# Designing a minibinder against a VOC domain-containing protein from Intrasporangiaceae

Target sequence: MFTDVRAVAVGVADTDAAITFFTECLGFEVRMDVPMSATMRWVEVAPHGAATSVALLASNGPPVGIDTGIRFVVDDAAASHARLSAAGVHVDELIVSDYAPPMFDFTDPDGNVYYASQHEG

Starting binder sequence: SYRVPTPAEWAEKNRLARELTARFMAYIDRLEREGLATPAEVERLERRFTAYVLADVLYAPVQ

Predicted starting complex, target first:
Amino acid sequence: MFTDVRAVAVGVADTDAAITFFTECLGFEVRMDVPMSATMRWVEVAPHGAATSVALLASNGPPVGIDTGIRFVVDDAAASHARLSAAGVHVDELIVSDYAPPMFDFTDPDGNVYYASQHEG
Amino acid sequence: SYRVPTPAEWAEKNRLARELTARFMAYIDRLEREGLATPAEVERLERRFTAYVLADVLYAPVQ
Repeated sequence: MFTDVRAVAVGVADTDAAITFFTECLGFEVRMDVPMSATMRWVEVAPHGAATSVALLASNGPPVGIDTGIRFVVDDAAASHARLSAAGVHVDELIVSDYAPPMFDFTDPDGNVYYASQHEG
Repeated sequence: SYRVPTPAEWAEKNRLARELTARFMAYIDRLEREGLATPAEVERLERRFTAYVLADVLYAPVQ
């Protein structure tokens, strides 16, 4: 049956600006950037070594500026939160509790919302 | 088990995908220039081509 999630898609308004955000602010690598047709550019970015990638779609993709529901894993949520804030990324409050790993949400330049959670190991 | 391609393997996949796309776009341009395909037929060919490149080049396992 199913064994993995190959990719998840987000809608972006400006593909080059989105690539810059994911690479320069989040430290992702670009895995695919192919101009499939005059109206379709296929771009995928991912954390180094990760199996799942994020597809950045400017046309025929999800709506732009939504809560994507995508939850990334980080080694140290407090450190990641501070780093993203210092890089000028819009971040919400870091949430720390006795019942779940630390987490926060952040927003890309197009208004898409993402989540970061500290891994439990 | 799935093995994540290396940066060099991604670069080669992208190079091949871009080469195939350039040839496909030239073919589509010829069809349109010669009046041999409707806009709907072009759209269908583009969707099939995109699916092919994703499945057989970009997402294909590395051996």

All structures and binding effects described here were predicted by computation, and none was measured in the laboratory.

## The face of helix 1

Mutant 1 carried T21S in the binder's first helix, where Thr21 had rested against target Met36. Predicted binding was improved, and this mutant replaced the starting design as the baseline, the best design so far, on which further changes were made. Ser21 formed a hydrogen bond to the backbone of target Pro35. Serine keeps threonine's hydroxyl but lacks its methyl group, so the smaller side chain may have fitted more easily against the target strand.

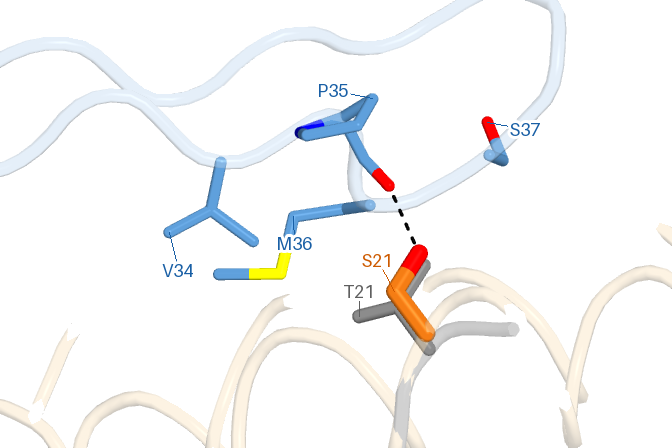
T21S beside target Val34, Pro35, Met36 and Ser37, with the old side chain gray, the new one orange and target residues blue. These views use one predicted model apiece and draw its polar contacts as dashes; the text follows the consensus of the predictions, so the two can differ.

Mutant 2 combined W10Y, S21Q and F24V. Binder Trp10 had lain against target Arg31 and Met32, Ser21 had bonded to the Pro35 backbone, and Phe24 had grazed Met36. It scored below the baseline. Tyr10 touched only Arg31 and Val24 made no steady contact, while Gln21 kept the backbone bond and leaned on Pro35 and Met36. Lost packing or a crowded glutamine could have been responsible, but the effects could not be separated.

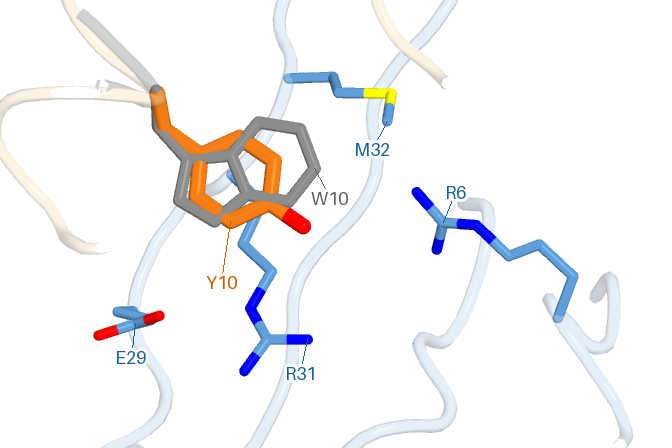
W10Y with target Arg6, Glu29, Arg31 and Met32.

## The end of helix 2

Mutant 3 made the single change Y59V. Near the end of the binder's second helix, Tyr59 had packed against target Arg6, Met32 and Glu44 and hydrogen-bonded to Glu44. Predicted binding was reduced. Val59 reached only Arg6, probably because it was too short to span the site and had no polar group to offer in compensation.

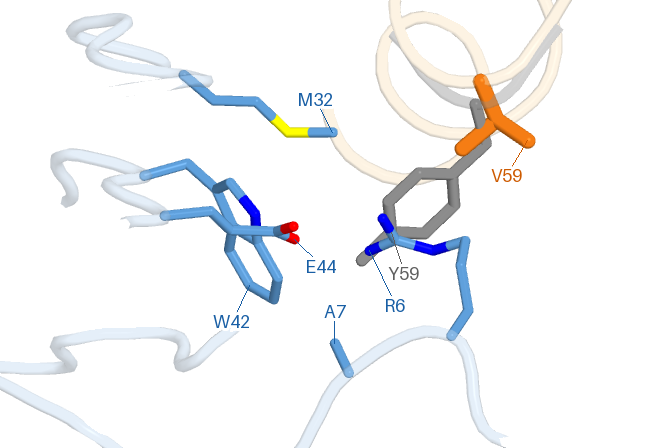
Y59V with target Arg6, Ala7, Met32, Trp42 and Glu44.

In mutant 4, Y59R replaced the same tyrosine, with its contacts to target Arg6, Met32 and Glu44. The result scored far below the baseline. Arg59 found no steady partner: it might have paired with Glu44, but repulsion from target Arg6 plausibly kept it away. Elsewhere, binder Asn14 lost its bond to the Arg31 backbone and Leu58 left Val34, while Val4 and Arg18 picked up contacts with target Ala50 and Val34, respectively.

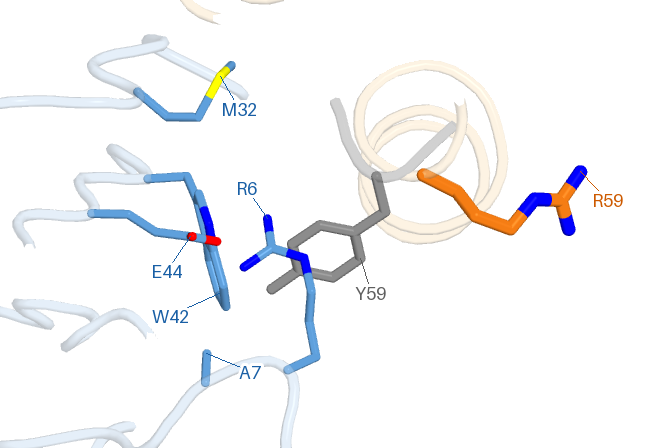
Y59R with target Arg6, Ala7, Met32, Trp42 and Glu44.

Mutant 5 paired Y2W with Y59E. Tyr2, in the binder's N-terminal loop, had lain against target Arg6 and Ala51, and Tyr59 had spanned Arg6, Met32 and Glu44. Predicted binding was essentially unchanged, and the baseline was kept. Trp2 only brushed Ala51. Glu59 packed against Arg6 and formed a salt bridge with it, but also sat near the like charge of Glu44. The salt bridge may have offset that repulsion and the lost ring contacts.

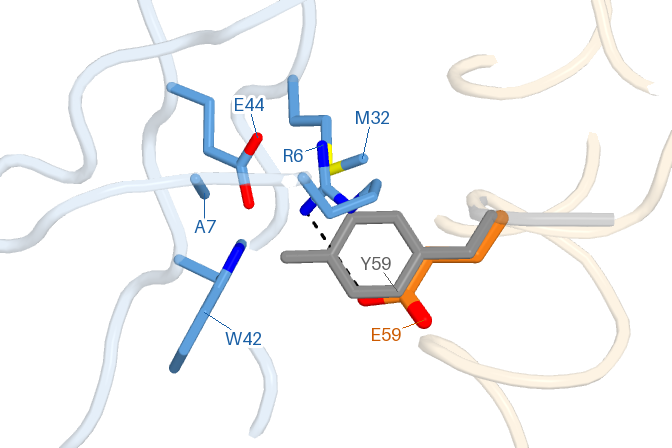
Y59E with target Arg6, Ala7, Met32, Trp42 and Glu44.

Mutant 6 brought together F24N, M25K and Y59R. In helix 1, Phe24 had grazed target Met36 and Met25 had touched Ser37, while Tyr59 held its place by Arg6, Met32 and Glu44. Predicted binding was greatly reduced, and the binder could not be placed reliably on the target. Y59R had been very costly alone, so the result said little about the other two changes.

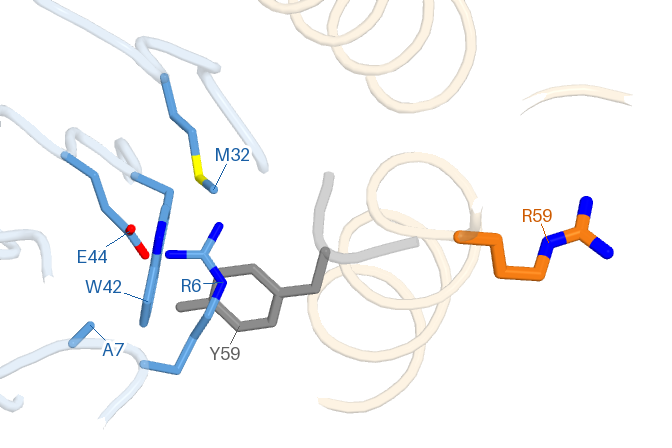
Y59R overlaid on the earlier design's pose, with target Arg6, Ala7, Met32, Trp42 and Glu44.

## Around target Met32 and the binder's N-terminal loop

Mutant 7 carried N14M. From helix 1, Asn14 had hydrogen-bonded to the backbone of target Arg31 and Asp33 and touched Met32. This mutant fell far below the baseline, with no dependable model of the complex. An asparagine amide can both donate and accept hydrogen bonds, which suits the exposed edge of a strand. Methionine cannot reproduce that pairing, so the change probably removed an anchor.

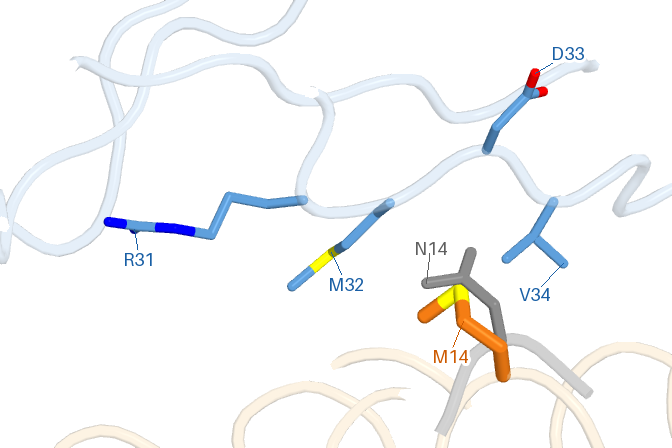
N14M with target Arg31, Met32, Asp33 and Val34.

Mutant 8 introduced L58S in helix 2, where leucine had nestled against target Met32 and Val34. Predicted binding was sharply reduced. Ser58 still touched Met32 and hydrogen-bonded to Arg6, but did not reach Val34. Binder Asn14 also lost its bond to Arg31, and Tyr59 its contact with Met32. New contacts from binder Val4 to Gly49 and Ala50, and from Met25 to Pro35, evidently did not compensate. The likely cost was leaving a hydrophobic patch poorly covered.

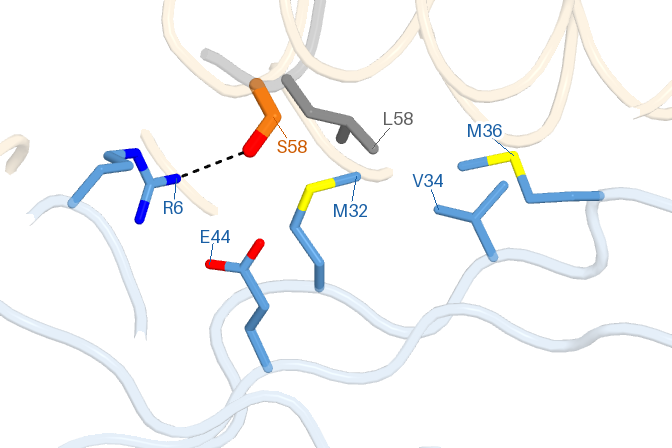
L58S with target Arg6, Met32, Val34, Met36 and Glu44.

Mutant 9 combined V4A, E46I and L58N. Binder Val4 had touched target Ala51, Glu46 in helix 2 had touched Ser37, and Leu58 had covered Met32 and Val34. It scored far below the baseline, and its position on the target was uncertain. A polar residue at 58 was again a reasonable suspect, although the other changes may have contributed.

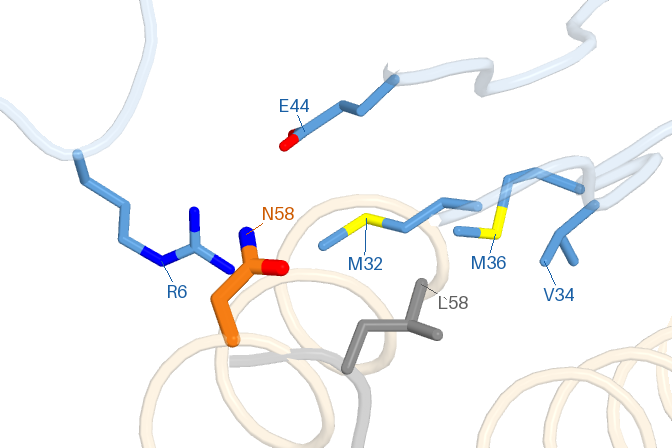
L58N overlaid on the earlier design's pose, with target Arg6, Met32, Val34, Met36 and Glu44.

Mutant 10 carried V4W, W10S and M25L. The outgoing Val4 had met target Ala51, Trp10 had met Arg31 and Met32, and Met25 had met Ser37. Predicted binding was heavily reduced, and no trustworthy arrangement emerged. Serine could hardly replace the broad ring at position 10, and tryptophan may have crowded the loop at position 4, but neither was tested alone.

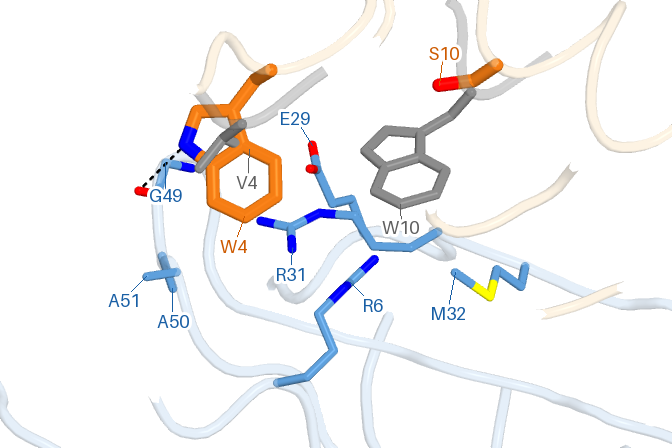
V4W and W10S with target Arg6, Glu29, Arg31, Met32, Gly49, Ala50 and Ala51.

Mutant 11 made two conservative changes, Y2F and E46Q. Binder Tyr2 had packed against target Arg6 and Ala51, and Glu46 against Ser37. The pair scored below the baseline. Phe2 made only glancing contact with Asp4 and Arg6, whereas Gln46 stayed on Ser37. The looser loop contact might have mattered, but Trp2 had been similarly loose in mutant 5 without a net penalty, so the lost charge at 46 was also a candidate.

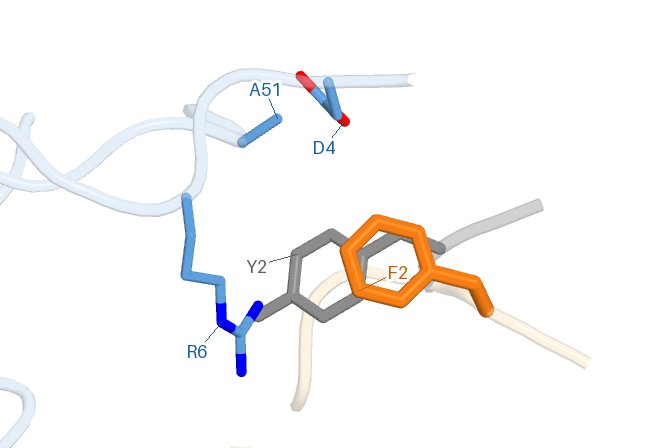
Y2F with target Asp4, Arg6 and Ala51.

Mutant 12 combined V4G, F24Y and L58I. Binder Val4 had contacted target Ala51, Phe24 had skimmed Met36, and Leu58 had sat on Met32 and Val34. Predicted binding was much reduced, and the complex could not be modelled with confidence. Glycine may have loosened the loop, or isoleucine, which branches closer to the backbone than leucine, may have fitted poorly. The cause remained unresolved.

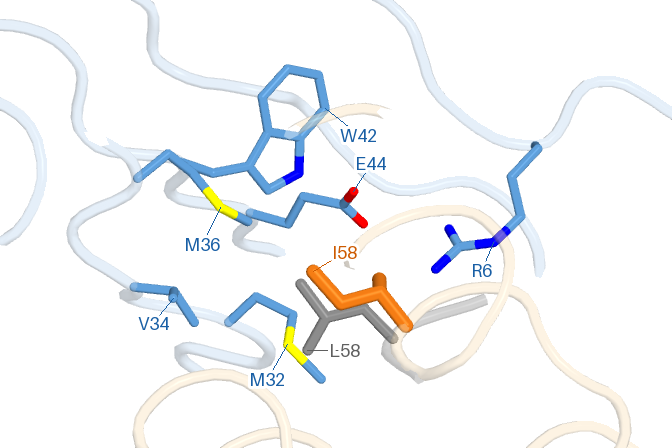
L58I with target Arg6, Met32, Val34, Met36, Trp42 and Glu44.

## Around target Met36 and across both helices

Mutant 13 carried Y2R, W10F and F49H. Binder Tyr2 had touched target Arg6 and Ala51, Trp10 had touched Arg31 and Met32, and Phe49 in helix 2 had packed against Met36. Predicted binding was improved, and all three changes entered the baseline.

Arg2 formed a salt bridge with target Asp4 and a hydrogen bond to the Ala51 backbone, and lay against Arg6 despite their like charges. Phe10 retained only Arg31. His49 kept the packing on Met36 and added a hydrogen bond to its backbone. Nearby, binder Glu46 gained a hydrogen bond to Thr39, Arg18 settled on Val34, and Ser21 exchanged its Pro35 bond for contact with Met36. The new polar pairings plausibly helped, though no single change could be credited.

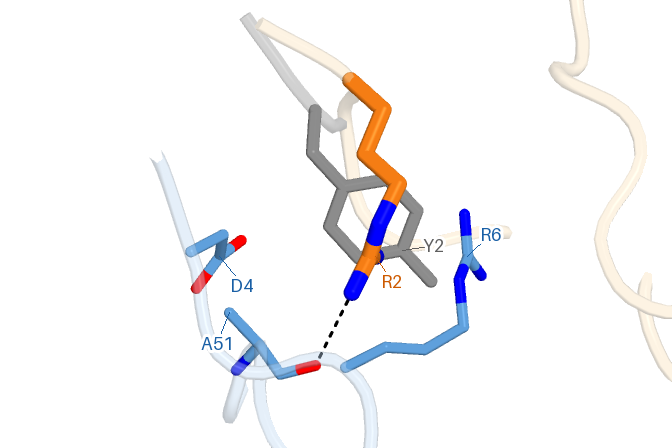
Y2R with target Asp4, Arg6 and Ala51.

Mutant 14 joined F24Y, L54Q and L58F. Binder Phe24 had lightly touched target Met36 and Ser37, Leu54 in helix 2 had packed against Met36 and Trp42, and Leu58 against Met32 and Val34. It scored far below the new baseline and could not be positioned reliably. A polar amide at 54 or a bulky ring at 58 could have spoiled the hydrophobic fit, and a role for Tyr24 was not excluded.

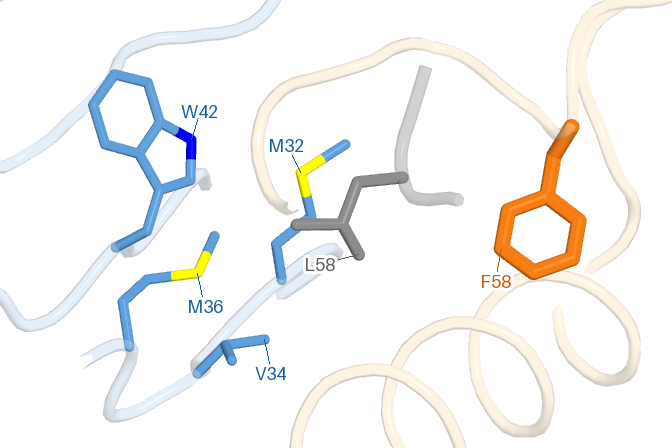
L58F overlaid on the earlier design's pose, with target Met32, Val34, Met36 and Trp42.

Mutant 15 made the change R18L in helix 1, where arginine had hydrogen-bonded to the backbone of target Asp33 and leaned on Val34. Predicted binding was strongly reduced. Leu18 packed against Val34 and Pro35 but could not make the hydrogen bond. As with Asn14, a polar link to the strand backbone appeared to be worth more than added hydrophobic contact.

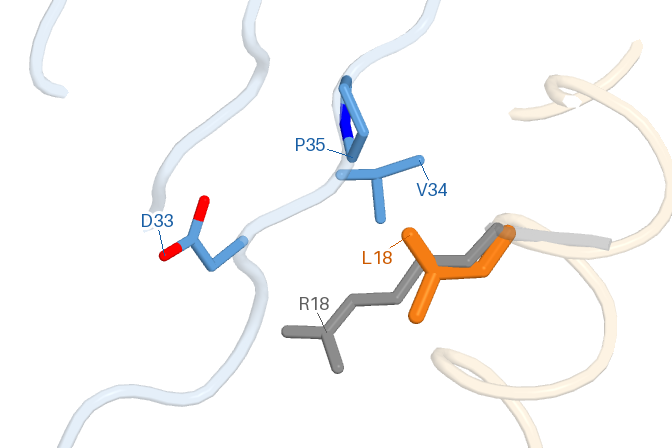
R18L with target Asp33, Val34 and Pro35.

Mutant 16 paired S21N with Y59F. Binder Ser21 now rested on target Met36, and Tyr59 still touched Arg6, Met32 and Glu44, hydrogen-bonding to the glutamate. The mutant scored far below the baseline. Asn21 bonded to the Pro35 backbone, and Phe59 packed against Arg6, Met32 and Trp42 but lost Glu44. Binder Arg18 and Met25 left Val34 and Ser37, respectively, and Arg2's charge moved away from Arg6. The missing tyrosine hydroxyl or the larger residue at 21 could have been responsible. As in mutant 2, a bond to Pro35 did not ensure a good result.

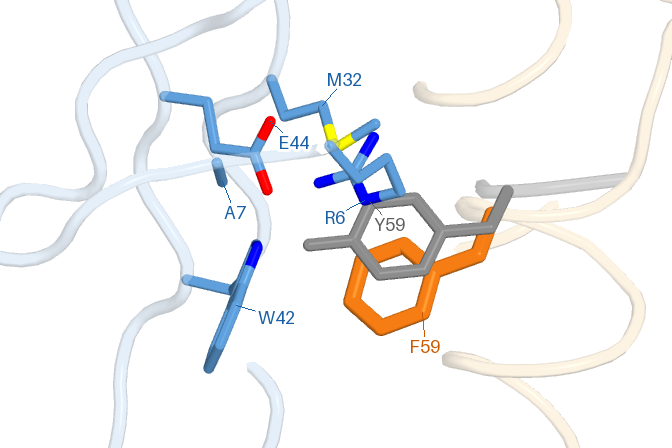
Y59F with target Arg6, Ala7, Met32, Trp42 and Glu44.

Mutant 17 carried H49Y, replacing the histidine that packed against target Met36 and bonded to its backbone. Predicted binding was reduced. Tyr49 kept the packing but not the bond. Binder Glu46 lost its bond to Thr39 and Arg18 its contact with Val34, while Ser21 regained Pro35 and Arg2's charge drew away from Arg6. This partial reversal of the shifts in mutant 13 suggested that histidine's compact, polar ring helped seat the binder here.

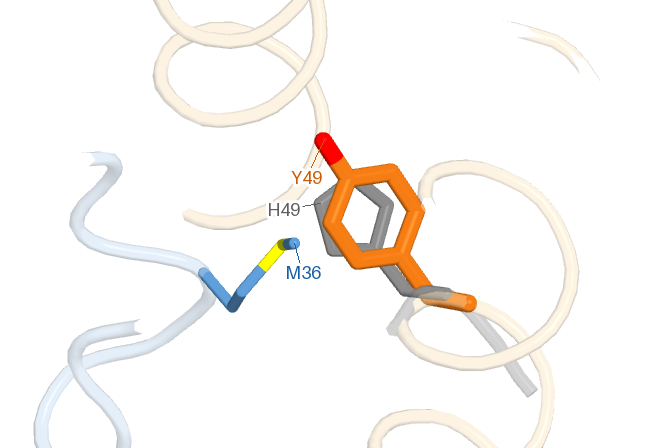
H49Y beside target Met36.

Mutant 18 combined Y52W and D56N in helix 2, where neither old residue had made steady contact with the target. It scored above the baseline, and both changes were carried forward. Trp52 and Asn56 also stayed clear of the target, so contacts did not explain the gain. An effect on the binder's own packing or overall charge was possible.

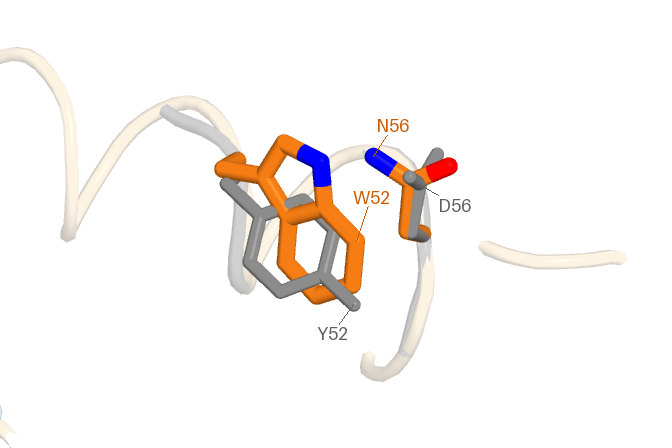
Y52W and D56N, with no target residue close enough to be drawn.

Mutant 19 carried N14E, E46R and L54N. Binder Asn14 had bonded to the backbone of target Arg31 and Asp33 and touched Met32, Glu46 had touched Ser37 and bonded to Thr39, and Leu54 had packed against Met36 and Trp42. Predicted binding was severely reduced, with no credible placement of the binder. Glutamate lacks asparagine's hydrogen-bond donor, arginine reverses the charge at 46, and asparagine is a poor substitute for leucine on a hydrophobic patch. Any of these could have contributed.

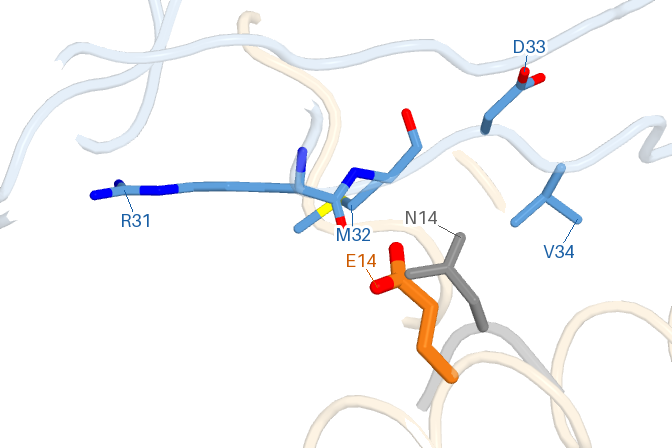
N14E overlaid on the earlier design's pose, with target Arg31, Met32, Asp33 and Val34.

## The interface as a whole

The best design was mutant 18, which carried Y2R, W10F, T21S, F49H, Y52W and D56N. Its predicted binding was greatly improved over the starting design, and its interface was modelled with confidence.

Final binder sequence: SRRVPTPAEFAEKNRLARELSARFMAYIDRLEREGLATPAEVERLERRHTAWVLANVLYAPVQ

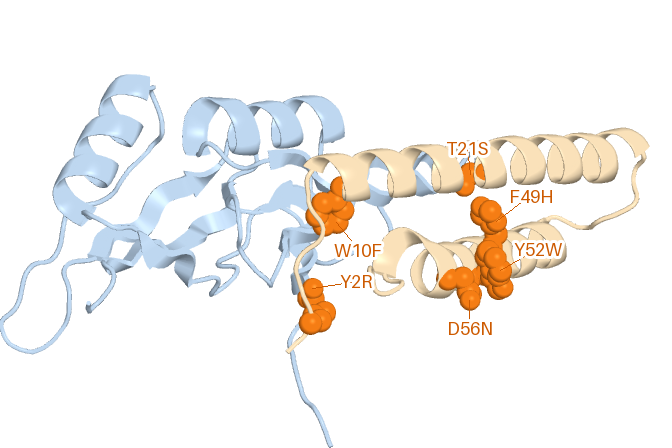
The final complex, with the target pale blue, the binder pale orange and side chains that differ from the start shown as orange spheres.

The predictions favored a binder that hydrogen-bonded to the backbone of the target strand from Arg31 to Met36 while covering its hydrophobic side chains. Binder Asn14, Arg18 and His49 supplied those bonds, and single changes that removed them reduced predicted binding. Leu58 covered target Met32 and Val34, and no mutant that replaced it fared well. Leu54, against Met36 and Trp42, also appeared best left hydrophobic, although it was changed only in combinations. Binder Ala17, Thr50 and Val53 completed this surface but were not varied.

At the margins, the predictions favored a small serine at binder position 21 and tyrosine at 59, where it could reach target Arg6, Met32 and Glu44. Glutamate at 59 was tolerated alongside Y2W. Arg2 near target Asp4, an aromatic ring at 10 against Arg31, Glu46 near Thr39, and the non-contacting Trp52 and Asn56 belonged to the best combination without being tested individually. The clearest things to avoid were hydrophobic replacements for the backbone-binding residues at 14 and 18, a small polar residue at 58, and valine or especially arginine at 59.